Biochemist: The target is a bacterial putative endonuclease containing a URI domain.

Target sequence: MPKVHGYWVYILSSRSKTLYVGVTNSLVHRVLQHRDGKGSVFTTRYRVARLVHFESFQYIQDAIAREKDWKDWRRERKVALIEKGNPSWSDLAEGWTRGVETPQYDWKRARE

Starting binder sequence: QRRLDADGRRLLTKAELEELFAELKKLNAEIKANGSISDEASDAFTKKYKGVSLTNVLKYGEKQGLQKLVQIVYPSIIQKKIERRARAAQ

The predicted pose of the binder on its target:
């Protein structure tokens, strides 16, 4: 029987690597909300919208437990987790991002 | 020439959206059968639909009752890239 992953725990980052941890049942919608400034007051104010890590789960209880783990971790442990799978801190959802890309520029950061 | 929304993201025509969702069905079937998408399928989809307005895709998917395909496949493509990056680092 195929396993259906319907829950995601994710980490967003600002350019200065300010981190935000969240849980959702639709990673796609949630990432877009954060980028449109509709995610939370914190992520909007500090421009924390870069998707730098996520994990998927079949059961909500496992996702909630993982989110609690990450929120309890010191920053250095979260950084180590991110860098293990994403050492360049790239935006994992870049193909979901807005804007006409130029090869040389990050549209959001260039406008700031 | 590609049509763009107000934020510069690619707007797909109805015909292009139909094609995109046909590809999502194929990728979803691959995920169900194998647990993941092949490297080649992931790369081809990413290249073909780079910069596409995800809002445009999501609205079409909701209208057609196919929103679950987007919710399943898009994160799986990213997960494939993470796995490939980890293998390359060995």
């Amino acid at each position: 029987m195929p396993k259906v992953h319907g829950y995601w725990v994710y980490i967003l980052s600002s350019r200065s690597k300010t981190l935000y941890v969240g849980v959702t049942n639709s990673l796609v919608h949630r990432v877009l909300q954060h980028r449109d400034g509709k995610g939370s007051v914190f992520t909007t104010r500090y421009r924390v919208a870069r998707l730098v890590h996520f994990e998927s789960f079949q059961y909500i209880q496992d996702a909630i437990a993982r989110e609690k783990d990450w929120k309890d971790w010191r920053r250095e442990r979260k950084v180590a987790l991110i860098e293990k799978g994403n050492p360049s801190w790239s935006d994992l959802a870049e193909g979901w991002t807005r804007g006409v890309e130029t090869p040389q520029y990050d549209w959001k950061r260039a406008r700031e | 020439q590609r049509r763009l929304d107000a934020d510069g993201r690619r707007l797909l025509t109805k015909a292009e959206l139909e094609e995109l969702f046909a590809e999502l069905k194929k990728l979803n079937a691959e995920i169900k059968a194998n647990g993941s998408i092949s490297d080649e399928a992931s790369d081809a989809f990413t290249k073909k639909y780079k910069g596409v307005s995800l809002t445009n895709v999501l609205k079409y998917g909701e209208k057609q009752g196919l929103q679950k395909l987007v919710q399943i496949v898009y994160p799986s493509i990213i997960q494939k890239k993470i796995e490939r990056r980890a293998r390359a680092a060995q």

Structural biologist: The structures and binding effects here are all computed, and it would take experiments to confirm them.

Biochemist: What does Y74→V do to the starting binder?

Structural biologist: Predicted affinity is essentially unchanged, so the start remains the working design. In binder helix 4, tyrosine rests against target W96. Valine keeps that contact and also meets target V28, while binder Q71 gains a hydrogen bond to target S26. The aromatic ring seems dispensable.

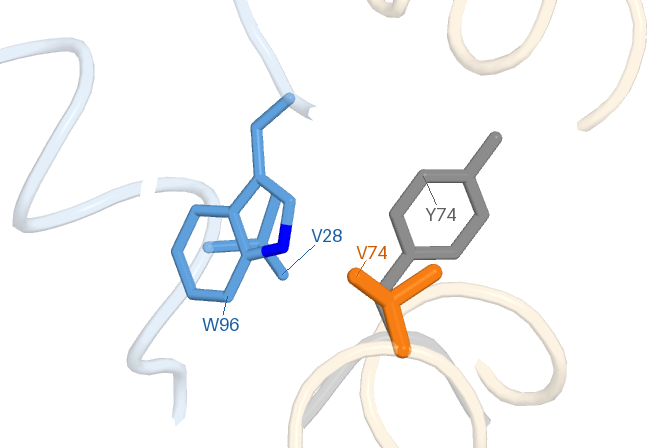
Y74→V beside target V28 and W96, with the old side chain gray, the new one orange and target residues blue. These views use one predicted model apiece and draw its polar contacts as dashes; the discussion ignores those that don't recur across predictions.

Biochemist: How about D7→L, Y74→F and I78→E together?

Structural biologist: That mutant is predicted to bind far worse and cannot be placed reliably. I78, in helix 4, normally nestles among target F54, L92, A93 and W96. Burying a charge there is probably costly, though the other mutations may contribute.

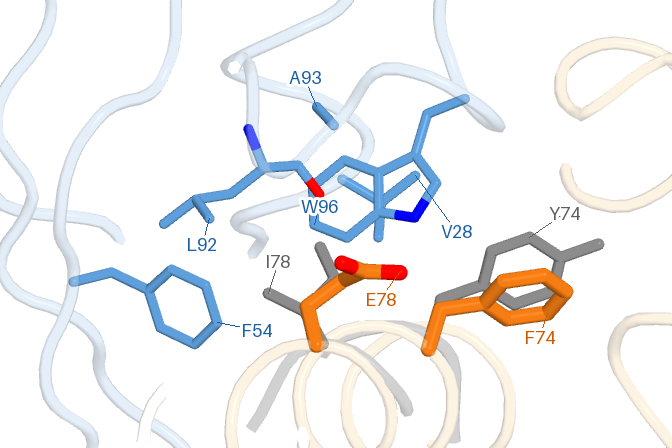
I78→E and Y74→F with target V28, F54, L92, A93 and W96.

Biochemist: And D7→G, E62→L and I82→F?

Structural biologist: Predicted affinity is much lower, with no dependable arrangement of the complex. Of the original residues, only I82 in helix 4 makes a firm contact, with target L92. A rigid ring might fit poorly there, but its effect isn't isolated.

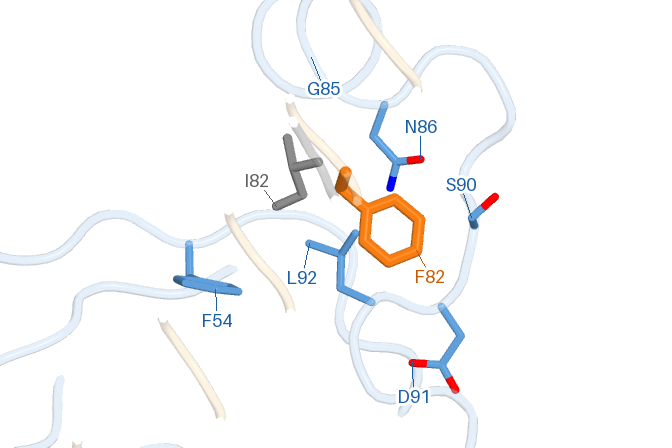
I82→F near target F54, G85, N86 and L92.

Biochemist: What happens with G8→M alone?

Structural biologist: It is predicted to destabilize the complex severely, leaving the binder's position uncertain. This loop glycine has no lasting target contact, so contacts don't explain the loss. Perhaps the loop needs glycine's flexibility or lacks room for a side chain.

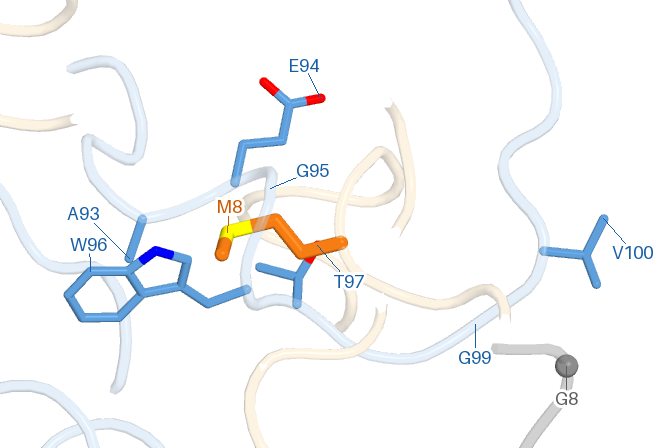
G8→M overlaid on the working design's pose, near target W96, T97 and G99.

Biochemist: What about P75→W?

Structural biologist: It is predicted to diminish binding sharply. Proline, in helix 4, sits amid target W8, L27, V28, F54 and W96, a hydrophobic patch formed by strands and helices. The mutant has no reliable fit, which suggests tryptophan is too bulky.

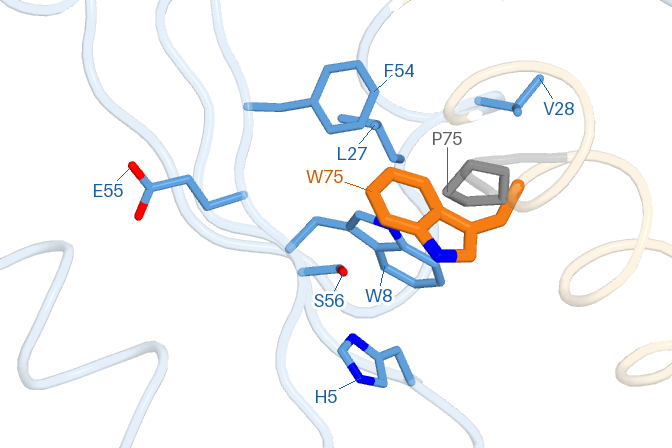
P75→W among target W8, L27, V28 and F54.

Biochemist: Suppose we combine L58→S, Q71→L and I78→T.

Structural biologist: Predicted affinity is lower, and the binding geometry is unclear. Originally L58 in binder helix 3 meets target V28, and Q71 lies against target S26. Serine and threonine are smaller and more polar than the residues they replace, so reduced hydrophobic packing is one plausible cause.

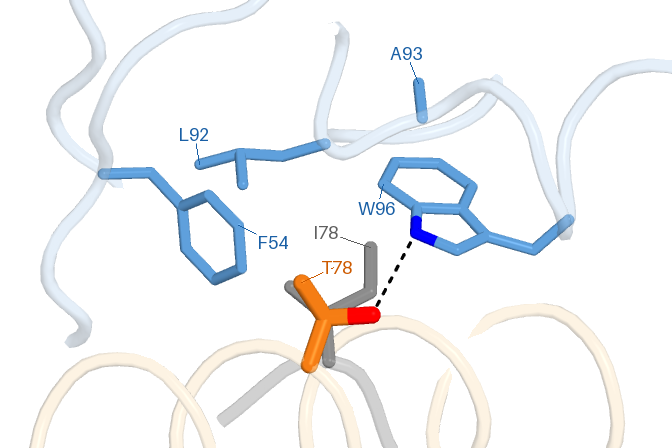
I78→T with target F54, L92, A93 and W96.

Biochemist: How does P75→I fare?

Structural biologist: It is predicted to bind worse. Isoleucine still touches target W8, L27 and F54 but loses V28 and W96. The binder shifts, and its D7 comes near target D36, another negative charge. Hydrophobicity alone apparently isn't enough without the appropriate shape.

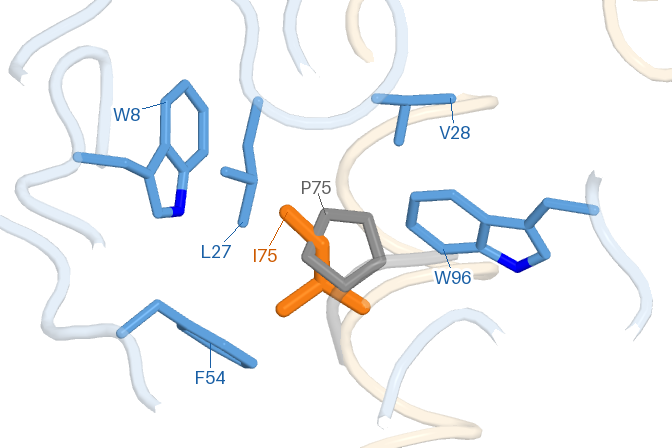
P75→I with target W8, L27, V28, F54 and W96.

Biochemist: And P75→I accompanied by D7→Q and R9→W?

Structural biologist: Together they are predicted to diminish binding greatly, and no trustworthy placement emerges. In the binder's loop, R9 ordinarily leans on target R98, which D7 just grazes. Since P75→I alone costs less, the loop mutations probably add to the damage.

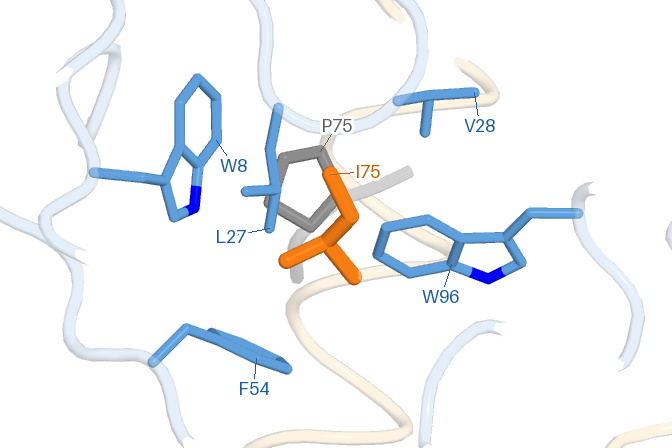
P75→I in the triple mutant, with target W8, L27, V28, F54 and W96.

Biochemist: What does L54→N do?

Structural biologist: Predicted affinity is far lower. From helix 3, leucine spans target V28, L32 and W96, whereas the mutant has no convincing pose. Asparagine is similar in size but polar, so this spot appears to need a hydrophobic side chain.

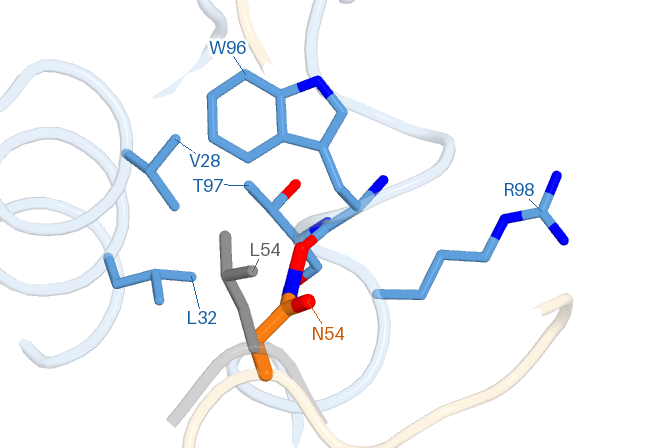
L54→N near target V28, L32 and W96.

Biochemist: What about E62→T, I78→R and R85→E?

Structural biologist: They are predicted to destabilize the complex badly, leaving its geometry unresolved. Arginine puts a charge where I78 meets hydrophobic target residues, and glutamate replaces the helix 4 arginine that hydrogen-bonds to target N86. Either could matter, and E62→T can't be excluded.

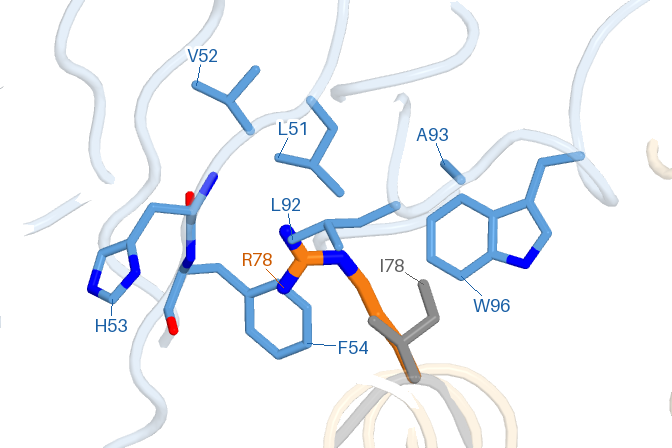
I78→R overlaid on the working design's pose, with target F54, L92, A93 and W96.

Biochemist: And K32→E, S76→D and K80→R?

Structural biologist: This mutant is predicted to bind worse. In helix 1, K32 skims target P2, and glutamate skims both P2 and V4. Binder positions 76 and 80 make no sustained contact before or after, so the contacts offer little explanation.

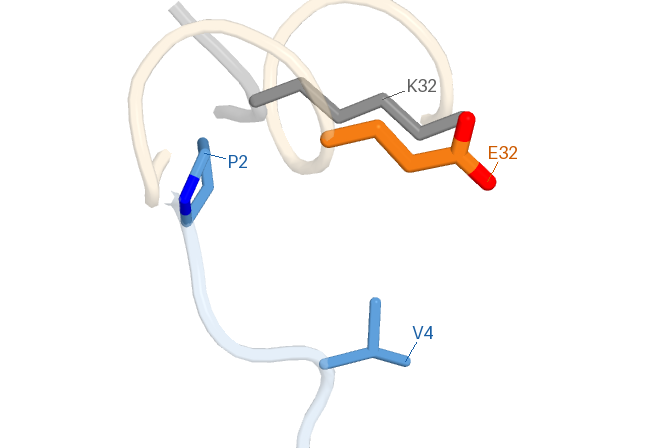
K32→E beside target P2 and V4.

Biochemist: How does P75→M compare with the working design?

Structural biologist: Its predicted affinity is lower, and its placement is doubtful. Methionine is hydrophobic and flexible, but it may be too long for the space proline occupies among the target's aromatic rings.

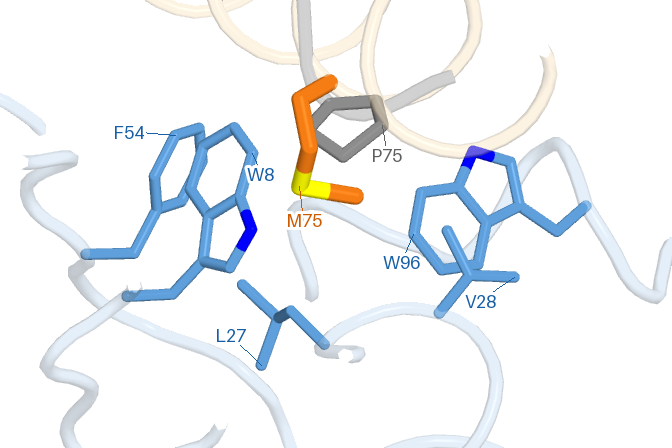
P75→M among target W8, L27, V28, F54 and W96.

Biochemist: What of G8→Q, K32→L and P75→Y?

Structural biologist: That combination is predicted to bind much worse, with no credible arrangement to inspect. It removes the loop glycine and puts a large ring at binder position 75. Both resemble earlier damaging single mutations, though their shares here are unknown.

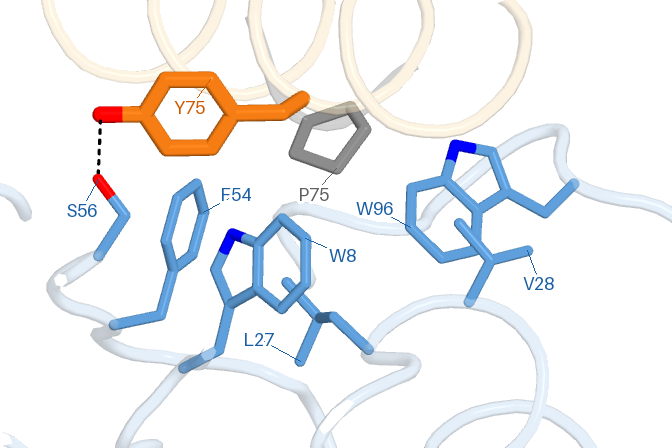
P75→Y with target W8, L27, V28, F54 and W96.

Biochemist: What happens with Q71→E?

Structural biologist: It is predicted to boost binding greatly, and this mutant becomes the working design. Glutamine, in helix 4, simply rests against target S26. Glutamate keeps that contact, adds target V28, and hydrogen-bonds to the backbone of target L27, V28 and H29.

Those residues begin a helix, where backbone NH groups lack their usual partners and the helix dipole is positive. A carboxylate suits such a site, which likely explains why glutamate outperforms the similarly shaped but neutral glutamine.

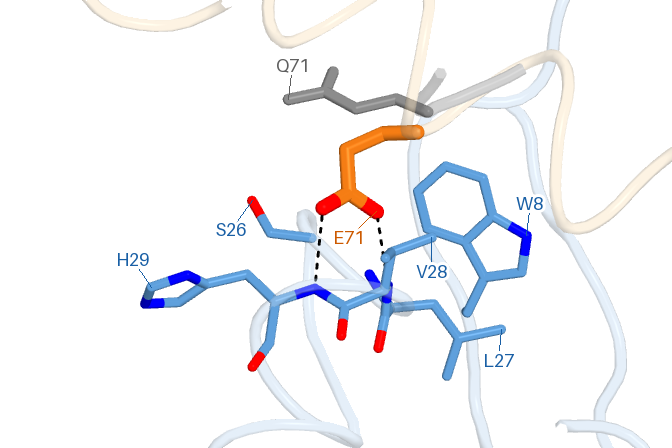
Q71→E with target W8, S26, L27, V28 and H29.

Biochemist: On that background, what do K32→W, G35→M and K50→W do?

Structural biologist: They are predicted to diminish binding steeply, and the binder can't be positioned with confidence. In the working design, K32 contacts target V4, while loop residues G35 and K50 brush target P2 and R98, respectively. These margins may not accommodate so much added bulk.

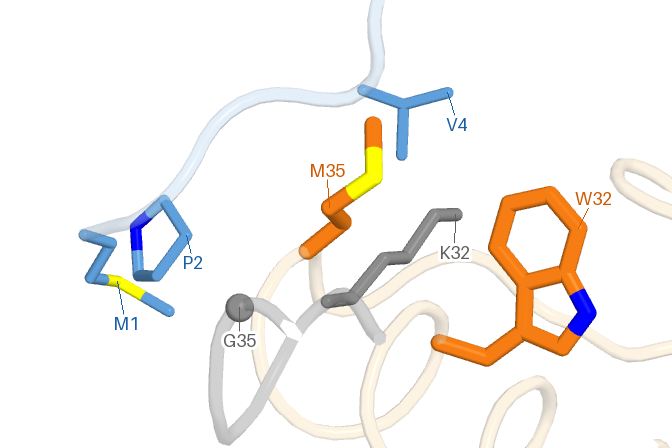
G35→M and K32→W overlaid on the working design's pose, near target M1, P2 and V4.

Biochemist: And K50→D, Y74→I and P75→L?

Structural biologist: Predicted affinity is lower. Binder position 74 loses target W96, and position 75 loses target V28. The binder shifts, separating its L54 from target V28 and its I78 from target W96, and breaking E71's hydrogen bond to target H29. New hydrogen bonds to target N25 and S26 apparently don't compensate.

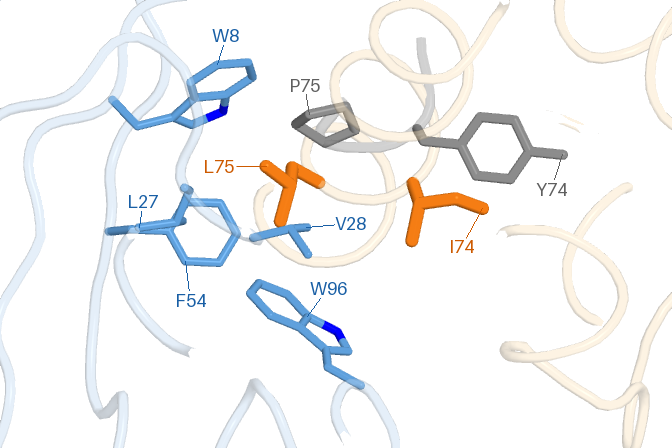
P75→L and Y74→I with target W8, L27, V28, F54 and W96.

Biochemist: What about N34→D, E62→D and R85→F?

Structural biologist: These are predicted to destabilize the complex strongly, with no clear binding mode. In the working design, the original residues make only glancing contact with target P2, H29 and S90, respectively, which doesn't account for so large a loss.

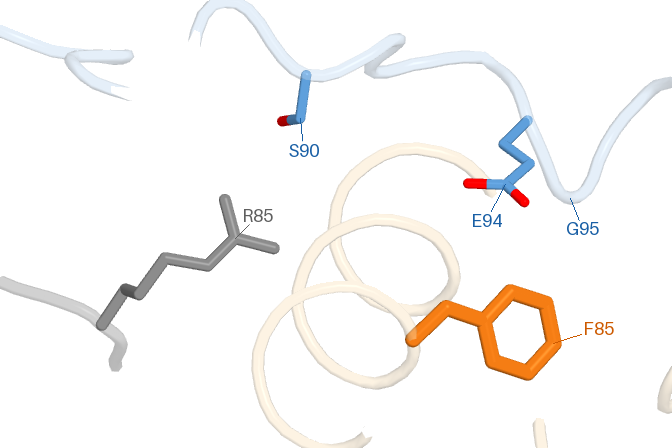
R85→F overlaid on the working design's pose, near target S90, E94 and G95.

Biochemist: How do R9→K, P75→V and I78→L fare?

Structural biologist: Predicted affinity is higher, and all three join E71 in the working design. Lysine retains arginine's contacts with target T97 and R98. Valine keeps target W8, L27, F54 and W96 while giving up V28, and leucine preserves the contacts with target F54, L92 and W96. Elsewhere, binder K68 gains hydrogen bonds to the backbone of target G6 and N25, and binder Y74 leaves target W96.

Valine is nearer proline's size than the other replacements at 75, which may let it fit, but no single mutation can take the credit.

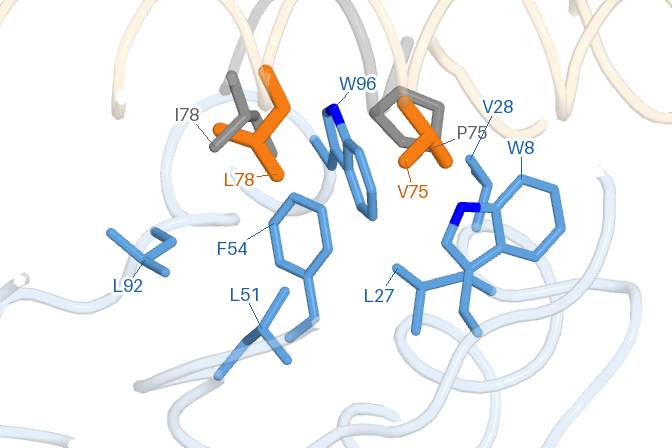
P75→V and I78→L with target W8, L27, F54, L92 and W96.

Biochemist: What does T55→I do?

Structural biologist: Predicted binding is about the same, so the working design keeps threonine. Either side chain, in helix 3, only grazes target L32. The binder shifts, but the added hydrophobicity seems to find little to cover.

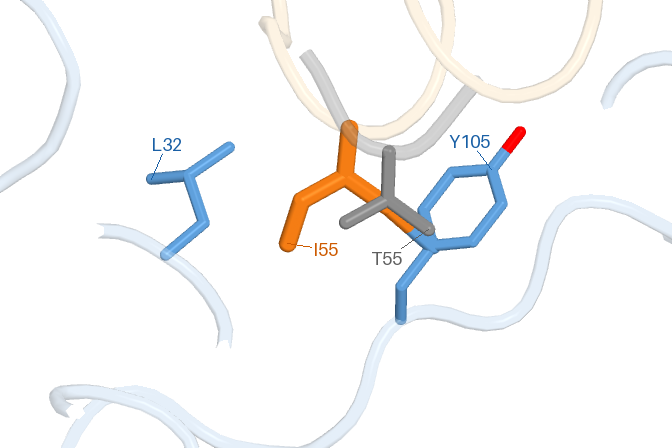
T55→I near target L32 and Y105.

Biochemist: Which design comes out best overall?

Structural biologist: The one carrying R9→K, Q71→E, P75→V and I78→L. It is predicted to bind far better than the start, and its interface is modelled with confidence.

Final binder sequence: QRRLDADGKRLLTKAELEELFAELKKLNAEIKANGSISDEASDAFTKKYKGVSLTNVLKYGEKQGLQKLVEIVYVSILQKKIERRARAAQ

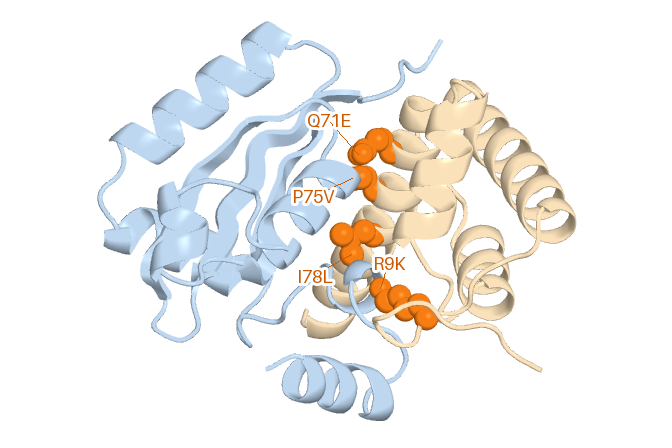
The whole final complex, with the target pale blue, the binder pale orange and side chains that differ from the start as orange spheres.

Biochemist: So what does this target want from a binder?

Structural biologist: The predictions favor a hydrophobic core with hydrogen bonds to the target's backbone alongside it. The clearest preference is glutamate at binder position 71, capping the target helix that starts at L27. Binder K68 adds backbone hydrogen bonds nearby, though its contribution is untested.

In the core, they favor a compact residue at 75, proline or, in the final combination, valine, against target W8, L27, F54 and W96. Leucine or isoleucine at 78 covers target F54, L92 and W96, and leucine at 54 meets target V28 and W96. Binder L58 and I82 extend that surface, while position 74 tolerates valine.

The predictions argue against side chains larger than valine at 75, a polar residue at 54, and replacing the binder's G8. Charged or polar residues at 78 and added bulk at the margins also look unfavorable, although that evidence comes only from combined mutations.